Side-chain swaps in a nanobody against a DUF3168 protein

The target is a DUF3168 domain-containing protein from a Candidatus Bathyarchaeota archaeon, and the binder is a 117-residue nanobody. All structures and binding effects here are computed predictions, not laboratory measurements.

Target sequence: MTEDPKRTLMTLLSDNWDESGVGFTPKFSTDWYDEKEEMPQVVVSHIITEQRPLGFMADPTTASRKRRGVYAVDVWSKGNQERRWKMVEEVSRILKAKCDAPGGSIEFLLVTSWRDLDQFDVSPKIYRSRAHVEVIYYA

Starting nanobody: EVQLVESGGGLVQPGRSLTLSCAASGSISDDYQAGWYRQAPGKQRELVAAIANGGAYLADSVKGRFTISRDNAKNSIYLQMNSLRPEDTALYYCARFEFGRYLKPYWGQGTQVTVSS

In silico complex, binder last:
């Protein structure tokens, strides 16, 4: 049984976080943003995993267990846009540096997009950005 | 803004080789990751190869036959495709993911590779 890529990504980010450079360490978790938490948060979740096309026969000992999926890394900052930007830059730095050896079951990863998902109809305002991360992993 | 131009596709016989090139022009950053994707009619697009500072990825279906490389002096990435098979027939796209405050993705328009007797 191999480690869930969500937990591998979360651990990769927490283990490599440069607090002295960033100025703070966020709360790391999978799946759930904690609305009661005042500190910045980094949340890893699964979006989708693709199946191999029908008609290919892969080596049963390795290739049939390999998957391609898309995961999200969300950074959340209450009332502080600068902290949101610092988290975007740090997440990108870590994932770029570790793309070919991220750990666990993950063979390779690519950050393929970032987008802002800010919530301005609440107080304090929530600055949120989401990365999509393409992950090649063994299941 | 970066623009990507693919070249090197074509019609070839099985067992032959092709080199795909992807040249970037415009405002260029050296801080990027890049890759080749392919899509055959009726199939999902697949990541064939990717390259970053720390290493390269090759899909299992092309390991041992394809090689990805880059030449930052020429702002180009390459896909060397050896021992081509009919199942490699696809439209091949290059993609470039440039890092800054946010990642900026760029895609080429694609170059057709057809492997047929």

Numbering runs sequentially along each chain and follows no antibody scheme. The starting nanobody sits across the target's strands, with its Gln33 on Leu110, its Ala50 and Tyr57 on Phe108, and its Phe97 and Leu103 on Thr112. CDR3 also reaches a helical surface, where binder Phe99 meets Ser92 and Lys96, and binder Arg101 and Tyr102 meet Trp85. Salt bridges join binder Asp31, Asp60, Lys63 and Arg101 to target Lys96, Lys66, Glu107 and Glu89, respectively.

True or false: with P105S, the nanobody no longer binds as well as the starting design.

Prediction: False; it is expected to bind better, and P105S is carried forward. In CDR3, Pro105 only grazes target Thr112, whereas serine hydrogen bonds to that residue's backbone. A small hydroxyl group suits an exposed strand backbone, which may explain the gain, although contacts elsewhere also change.

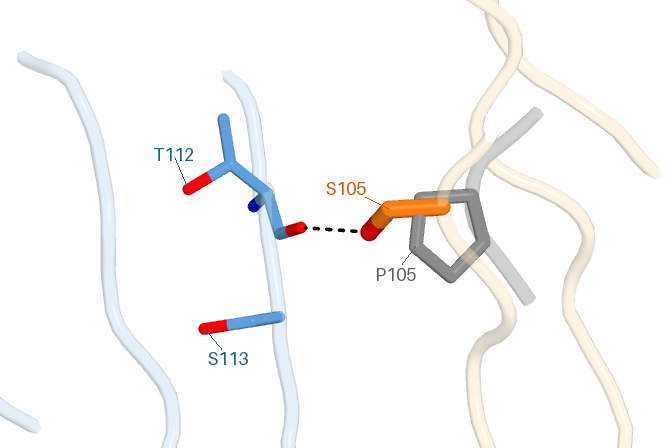
P105S beside target Thr112 and Ser113, with the old side chain gray, the new one orange and target residues blue. The close-ups each come from a single predicted structure, whose polar contacts are dashed; the description keeps to bonds found in a majority of the models.

Is the Q33I candidate worse at binding than the best design so far?

Prediction: Yes, it is modelled as far worse. Gln33 in CDR1 rests against target Leu110, but with isoleucine no reliable placement of the nanobody emerges. Despite the hydrophobic neighbor, the site may need glutamine's flexible reach and polar tip.

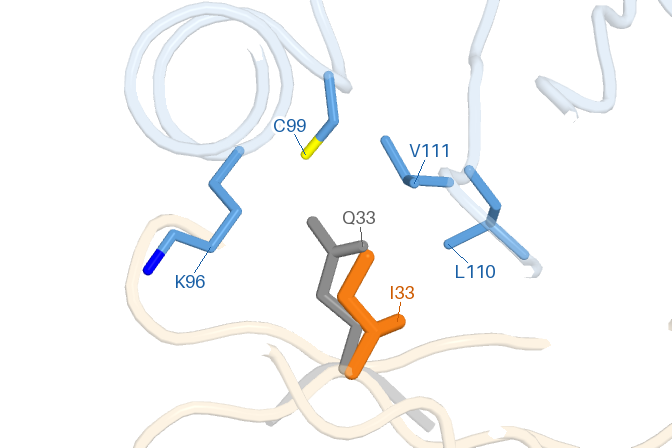
Q33I laid onto the earlier design's pose, near target Lys96, Leu110 and Val111.

Should F99R be considered a gain-of-binding swap?

Prediction: No, it brings a large computed loss. Phe99 in CDR3 lies against target Ser92, Lys96 and Val111, while the arginine candidate has no dependable pose. Removing the ring and bringing a positive charge near target Lys96 are both plausible causes.

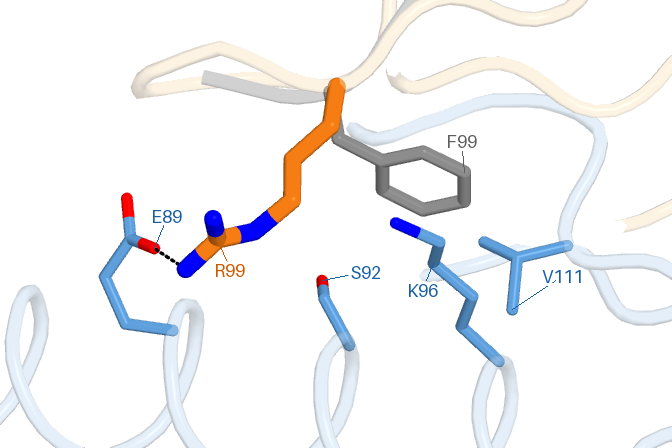
F99R with target Glu89, Ser92, Lys96 and Val111.

Would Q33Y make a stronger or a weaker candidate for binding the target?

Prediction: Much weaker, by the model's estimate. Binder Gln33 contacts target Leu110, but the complex becomes too uncertain to assign contacts to tyrosine. Its rigid ring may be too bulky for the space.

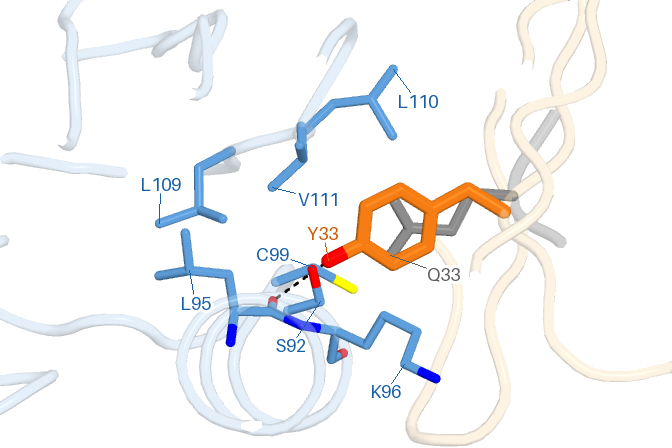
Q33Y among target Leu95, Lys96, Leu109, Leu110 and Val111.

True or false: with G54R, the nanobody no longer binds as well as the best design so far.

Prediction: False; predicted binding is about the same, and the swap is not kept. Gly54 in CDR2 hardly reaches target Asp100, while arginine hydrogen bonds to the backbone of target Ala97. The cost of ordering a long side chain, or the lost contact between binder Gln44 and target Glu50, may offset that bond.

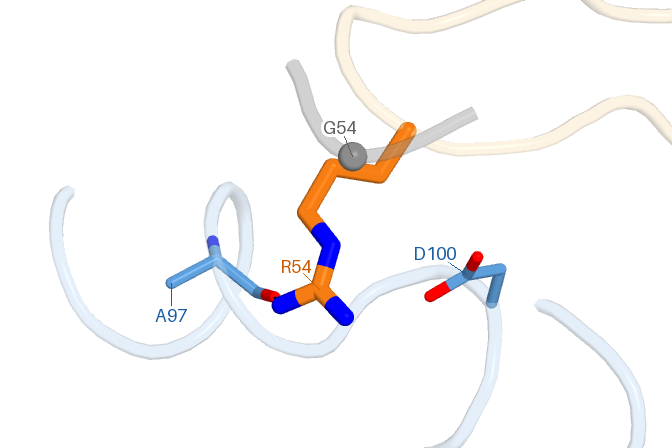
G54R beside target Ala97 and Asp100.

Is the F97N candidate worse at binding than the best design so far?

Prediction: Yes, far worse in the model. Phe97 in CDR3 covers target Thr112, and with asparagine the nanobody finds no convincing position. A short polar side chain probably cannot replace the ring's broad packing surface.

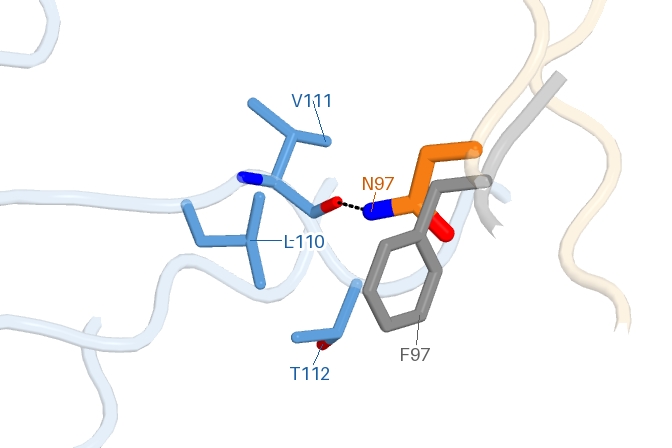
F97N with target Leu110, Val111 and Thr112.

Should Q33E count as a gain-of-binding swap?

Prediction: No, it is expected to lose binding. Glutamate touches target Leu110 as glutamine does, but binder Leu47 loses its contact with that leucine, and binder Phe99 leaves target Val111. Since the shape is nearly unchanged, the likely problem is the added charge or the loss of the amide's ability to donate hydrogen bonds.

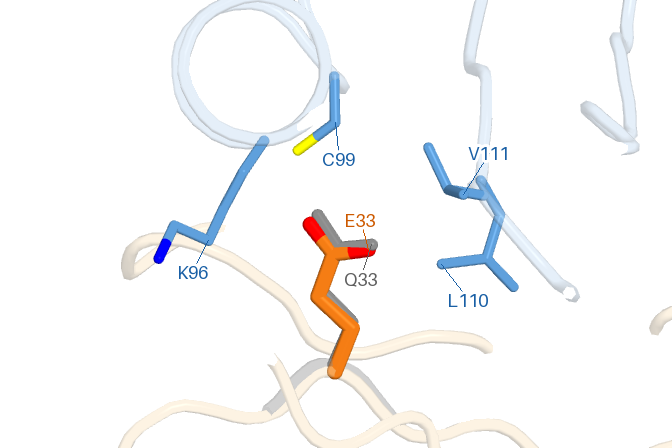
Q33E near target Lys96, Cys99, Leu110 and Val111.

Would G54Q make a stronger or a weaker binder?

Prediction: Stronger, the model suggests, so G54Q joins P105S. Where binder Gly54 only brushes target Asp100, glutamine hydrogen bonds to the backbone of target Lys96 and rests on Ala97. Arginine also reaches the backbone without benefit, so the gain may come from the fit of a shorter, neutral side chain.

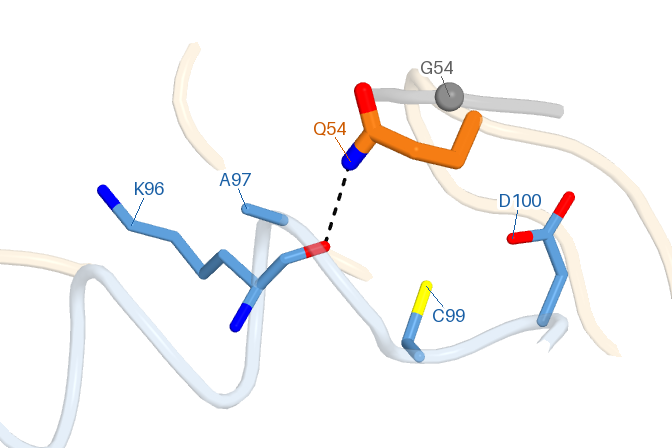
G54Q with target Lys96, Ala97, Cys99 and Asp100.

True or false: with Q33Y added to P105S+G54Q, the nanobody no longer binds as well.

Prediction: True, it is computed to bind far less well, again without a trustworthy pose. Binder Gln33 now hydrogen bonds to the backbone of target Val111 besides touching Leu110. Tyrosine is unlikely to reproduce that geometry, and the swap at position 54 does not rescue it.

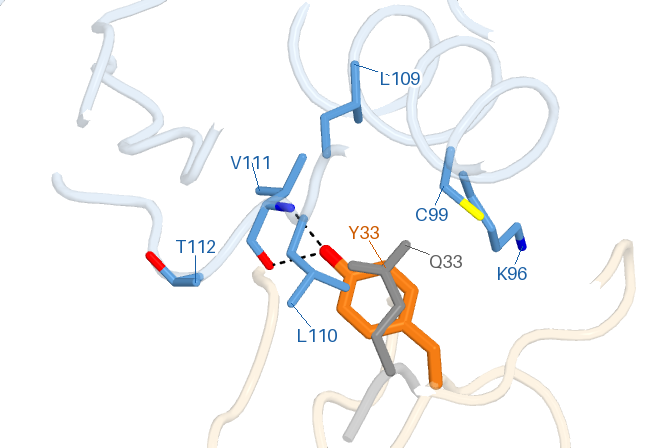
Q33Y near target Lys96, Leu110, Val111 and Thr112.

Is the L103V candidate worse at binding than the best design so far?

Prediction: No, it is modelled as better, and the best design so far becomes P105S+G54Q+L103V. Leu103 in CDR3 touches target Val111 and Trp114; valine keeps these and adds Thr112 and Ser113. Binder Tyr102 also gains packing against target Trp114 and Asp116, although binder Ser105 loses its hydrogen bond. The shorter side chain may let the loop lie closer along the strand.

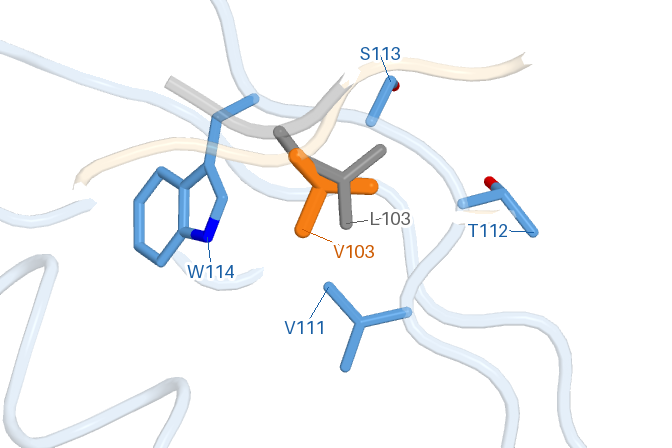
L103V along target Val111, Thr112, Ser113 and Trp114.

Should A52I be considered a gain-of-binding swap?

Prediction: No, computed binding falls. Ala52 in CDR2 scarcely meets target Cys99 and Phe108, while isoleucine presses on them and on Asp100. The nanobody shifts, and its Gln33 and Arg45 lose hydrogen bonds to target Val111 and Arg68, respectively. The extra bulk seems to gain local contact at the expense of the wider fit.

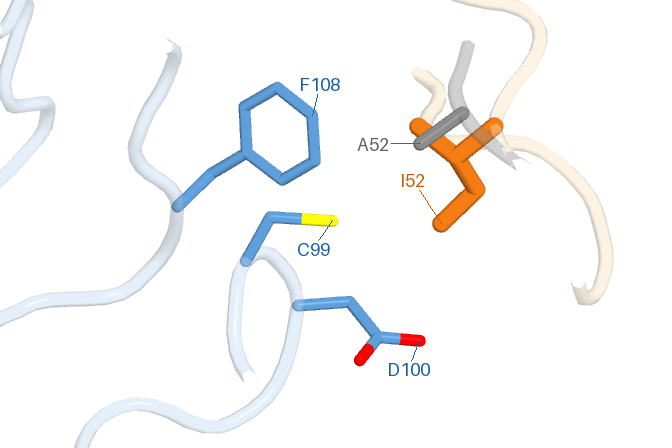
A52I beside target Cys99, Asp100 and Phe108.

Would V103P make a stronger or a weaker candidate?

Prediction: It is expected to be much weaker. Binder Val103 runs along target Val111 through Trp114, but proline touches only Val88 and Trp114. Binder Gln33 loses its hydrogen bond and Arg101 trades target Glu89 for Glu82, though binder Ser105 regains its bond. Proline's constrained backbone may bend CDR3 away from a good fit.

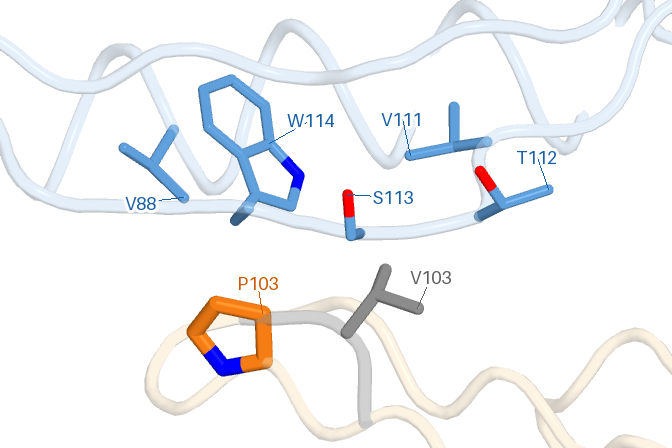
V103P with target Val88 and Val111 through Trp114.

True or false: with A50L, the nanobody no longer binds as well as the best design so far.

Prediction: True, and the predicted loss is large. At this CDR2 position, alanine and leucine both contact target Phe108 and Leu110. Some packing appears elsewhere, but binder Gln33 loses its hydrogen bond, and binder Asp31 and Leu47 lose packing against target Lys96 and Leu110. Leucine probably acts as a wedge where alanine already fits.

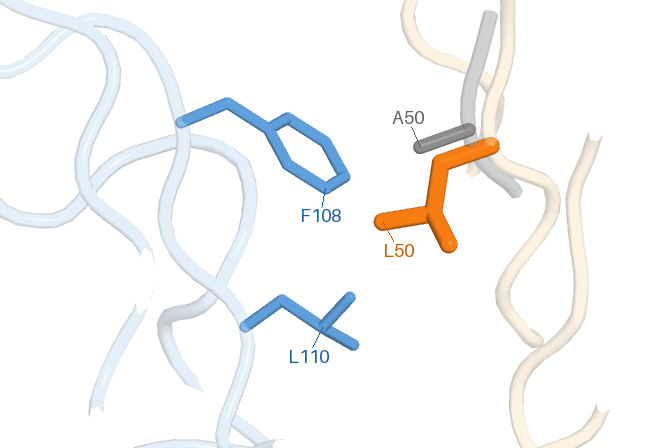
A50L beside target Phe108 and Leu110.

Is the R101L candidate worse at binding than the best design so far?

Prediction: Yes, it is modelled as worse. Arg101 in CDR3 lies against target Trp85 and Glu89 and forms a salt bridge with the latter. Leucine keeps the packing but cannot pair with the acid, which points to the charge as the useful feature.

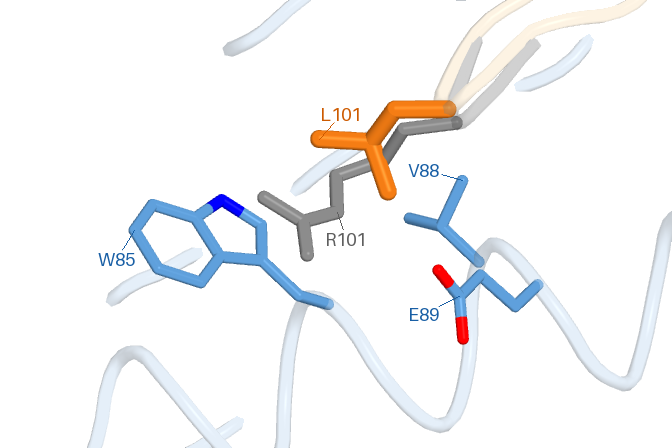
R101L with target Trp85, Val88 and Glu89.

Should R101Y count as a gain-of-binding swap?

Prediction: No, it loses binding in the model. Tyrosine keeps arginine's contact with target Trp85 but gives up both the packing and the salt bridge with Glu89. Like leucine, an aromatic ring seems a poor substitute for the positive charge.

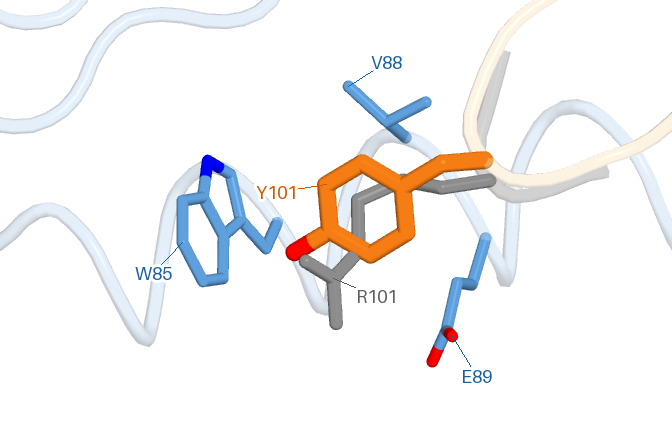
R101Y near target Trp85, Val88 and Glu89.

Would V103Q make a stronger or a weaker binder?

Prediction: Far weaker, as computed. Glutamine touches and hydrogen bonds to target Trp114 but abandons valine's contacts with Val111, Thr112 and Ser113. Among other rearrangements, binder Tyr102 loses packing against target Val88 and Trp114. The new bond apparently cannot make up for the loop's lost fit.

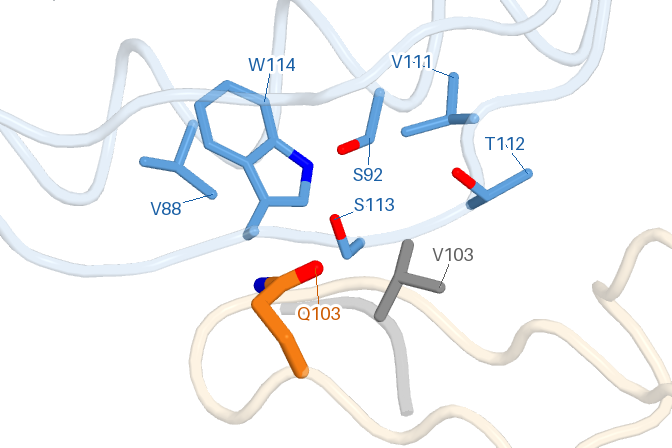
V103Q with target Val88, Ser92 and Val111 through Trp114.

True or false: with F97Y, the nanobody no longer binds as well as the best design so far.

Prediction: False; it is expected to bind about as well, and binder Phe97 stays. Either ring covers target Thr112, although with tyrosine binder Asp31 and Leu47 lose some packing. Alongside the asparagine result, this suggests that the ring matters and the hydroxyl adds little.

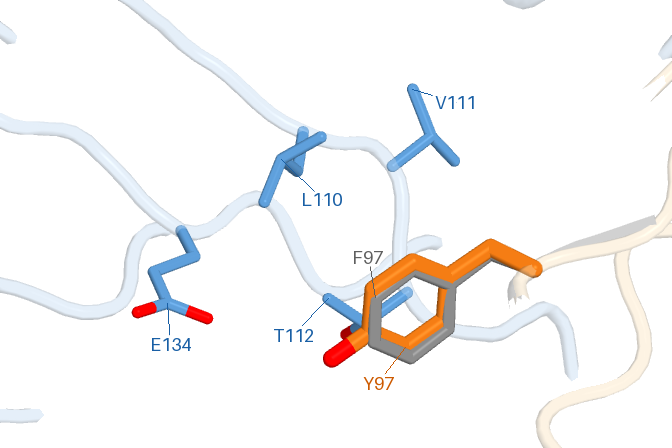
F97Y near target Leu110, Val111, Thr112 and Glu134.

The best design overall is P105S+G54Q+L103V. It is predicted to bind far better than the start, with a confidently modelled interface.

Final nanobody: EVQLVESGGGLVQPGRSLTLSCAASGSISDDYQAGWYRQAPGKQRELVAAIANQGAYLADSVKGRFTISRDNAKNSIYLQMNSLRPEDTALYYCARFEFGRYVKSYWGQGTQVTVSS

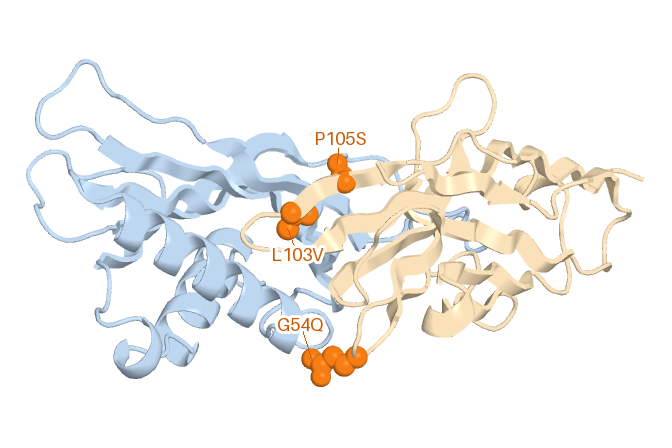
The final complex, with the target pale blue, the binder pale orange and the side chains that differ from the start as orange spheres.

The predictions favor a binder that lies closely along the target's strand from Phe108 to Trp114. That calls for compact valine at binder position 103, an aromatic ring at 97, and glutamine at 33, whose amide reaches the backbone of target Val111. Alanines at binder positions 50 and 52 appear to leave room for this approach. Serine is preferred to proline at 105, although its hydrogen bond is absent from the final model.

Toward the target's helical surface, the predictions favor binder Phe99 for packing, Arg101 to pair with target Glu89, and Gln54, which in the final model hydrogen bonds to target Asp100 and the Ala97 backbone. Binder Tyr37, Tyr57 and Tyr102 also line the interface, but no swap tests them. The changes to avoid in the binder are extra bulk at 50 or 52, replacing Gln33, removing the ring at 97 or 99, neutralizing 101, and proline or glutamine at 103.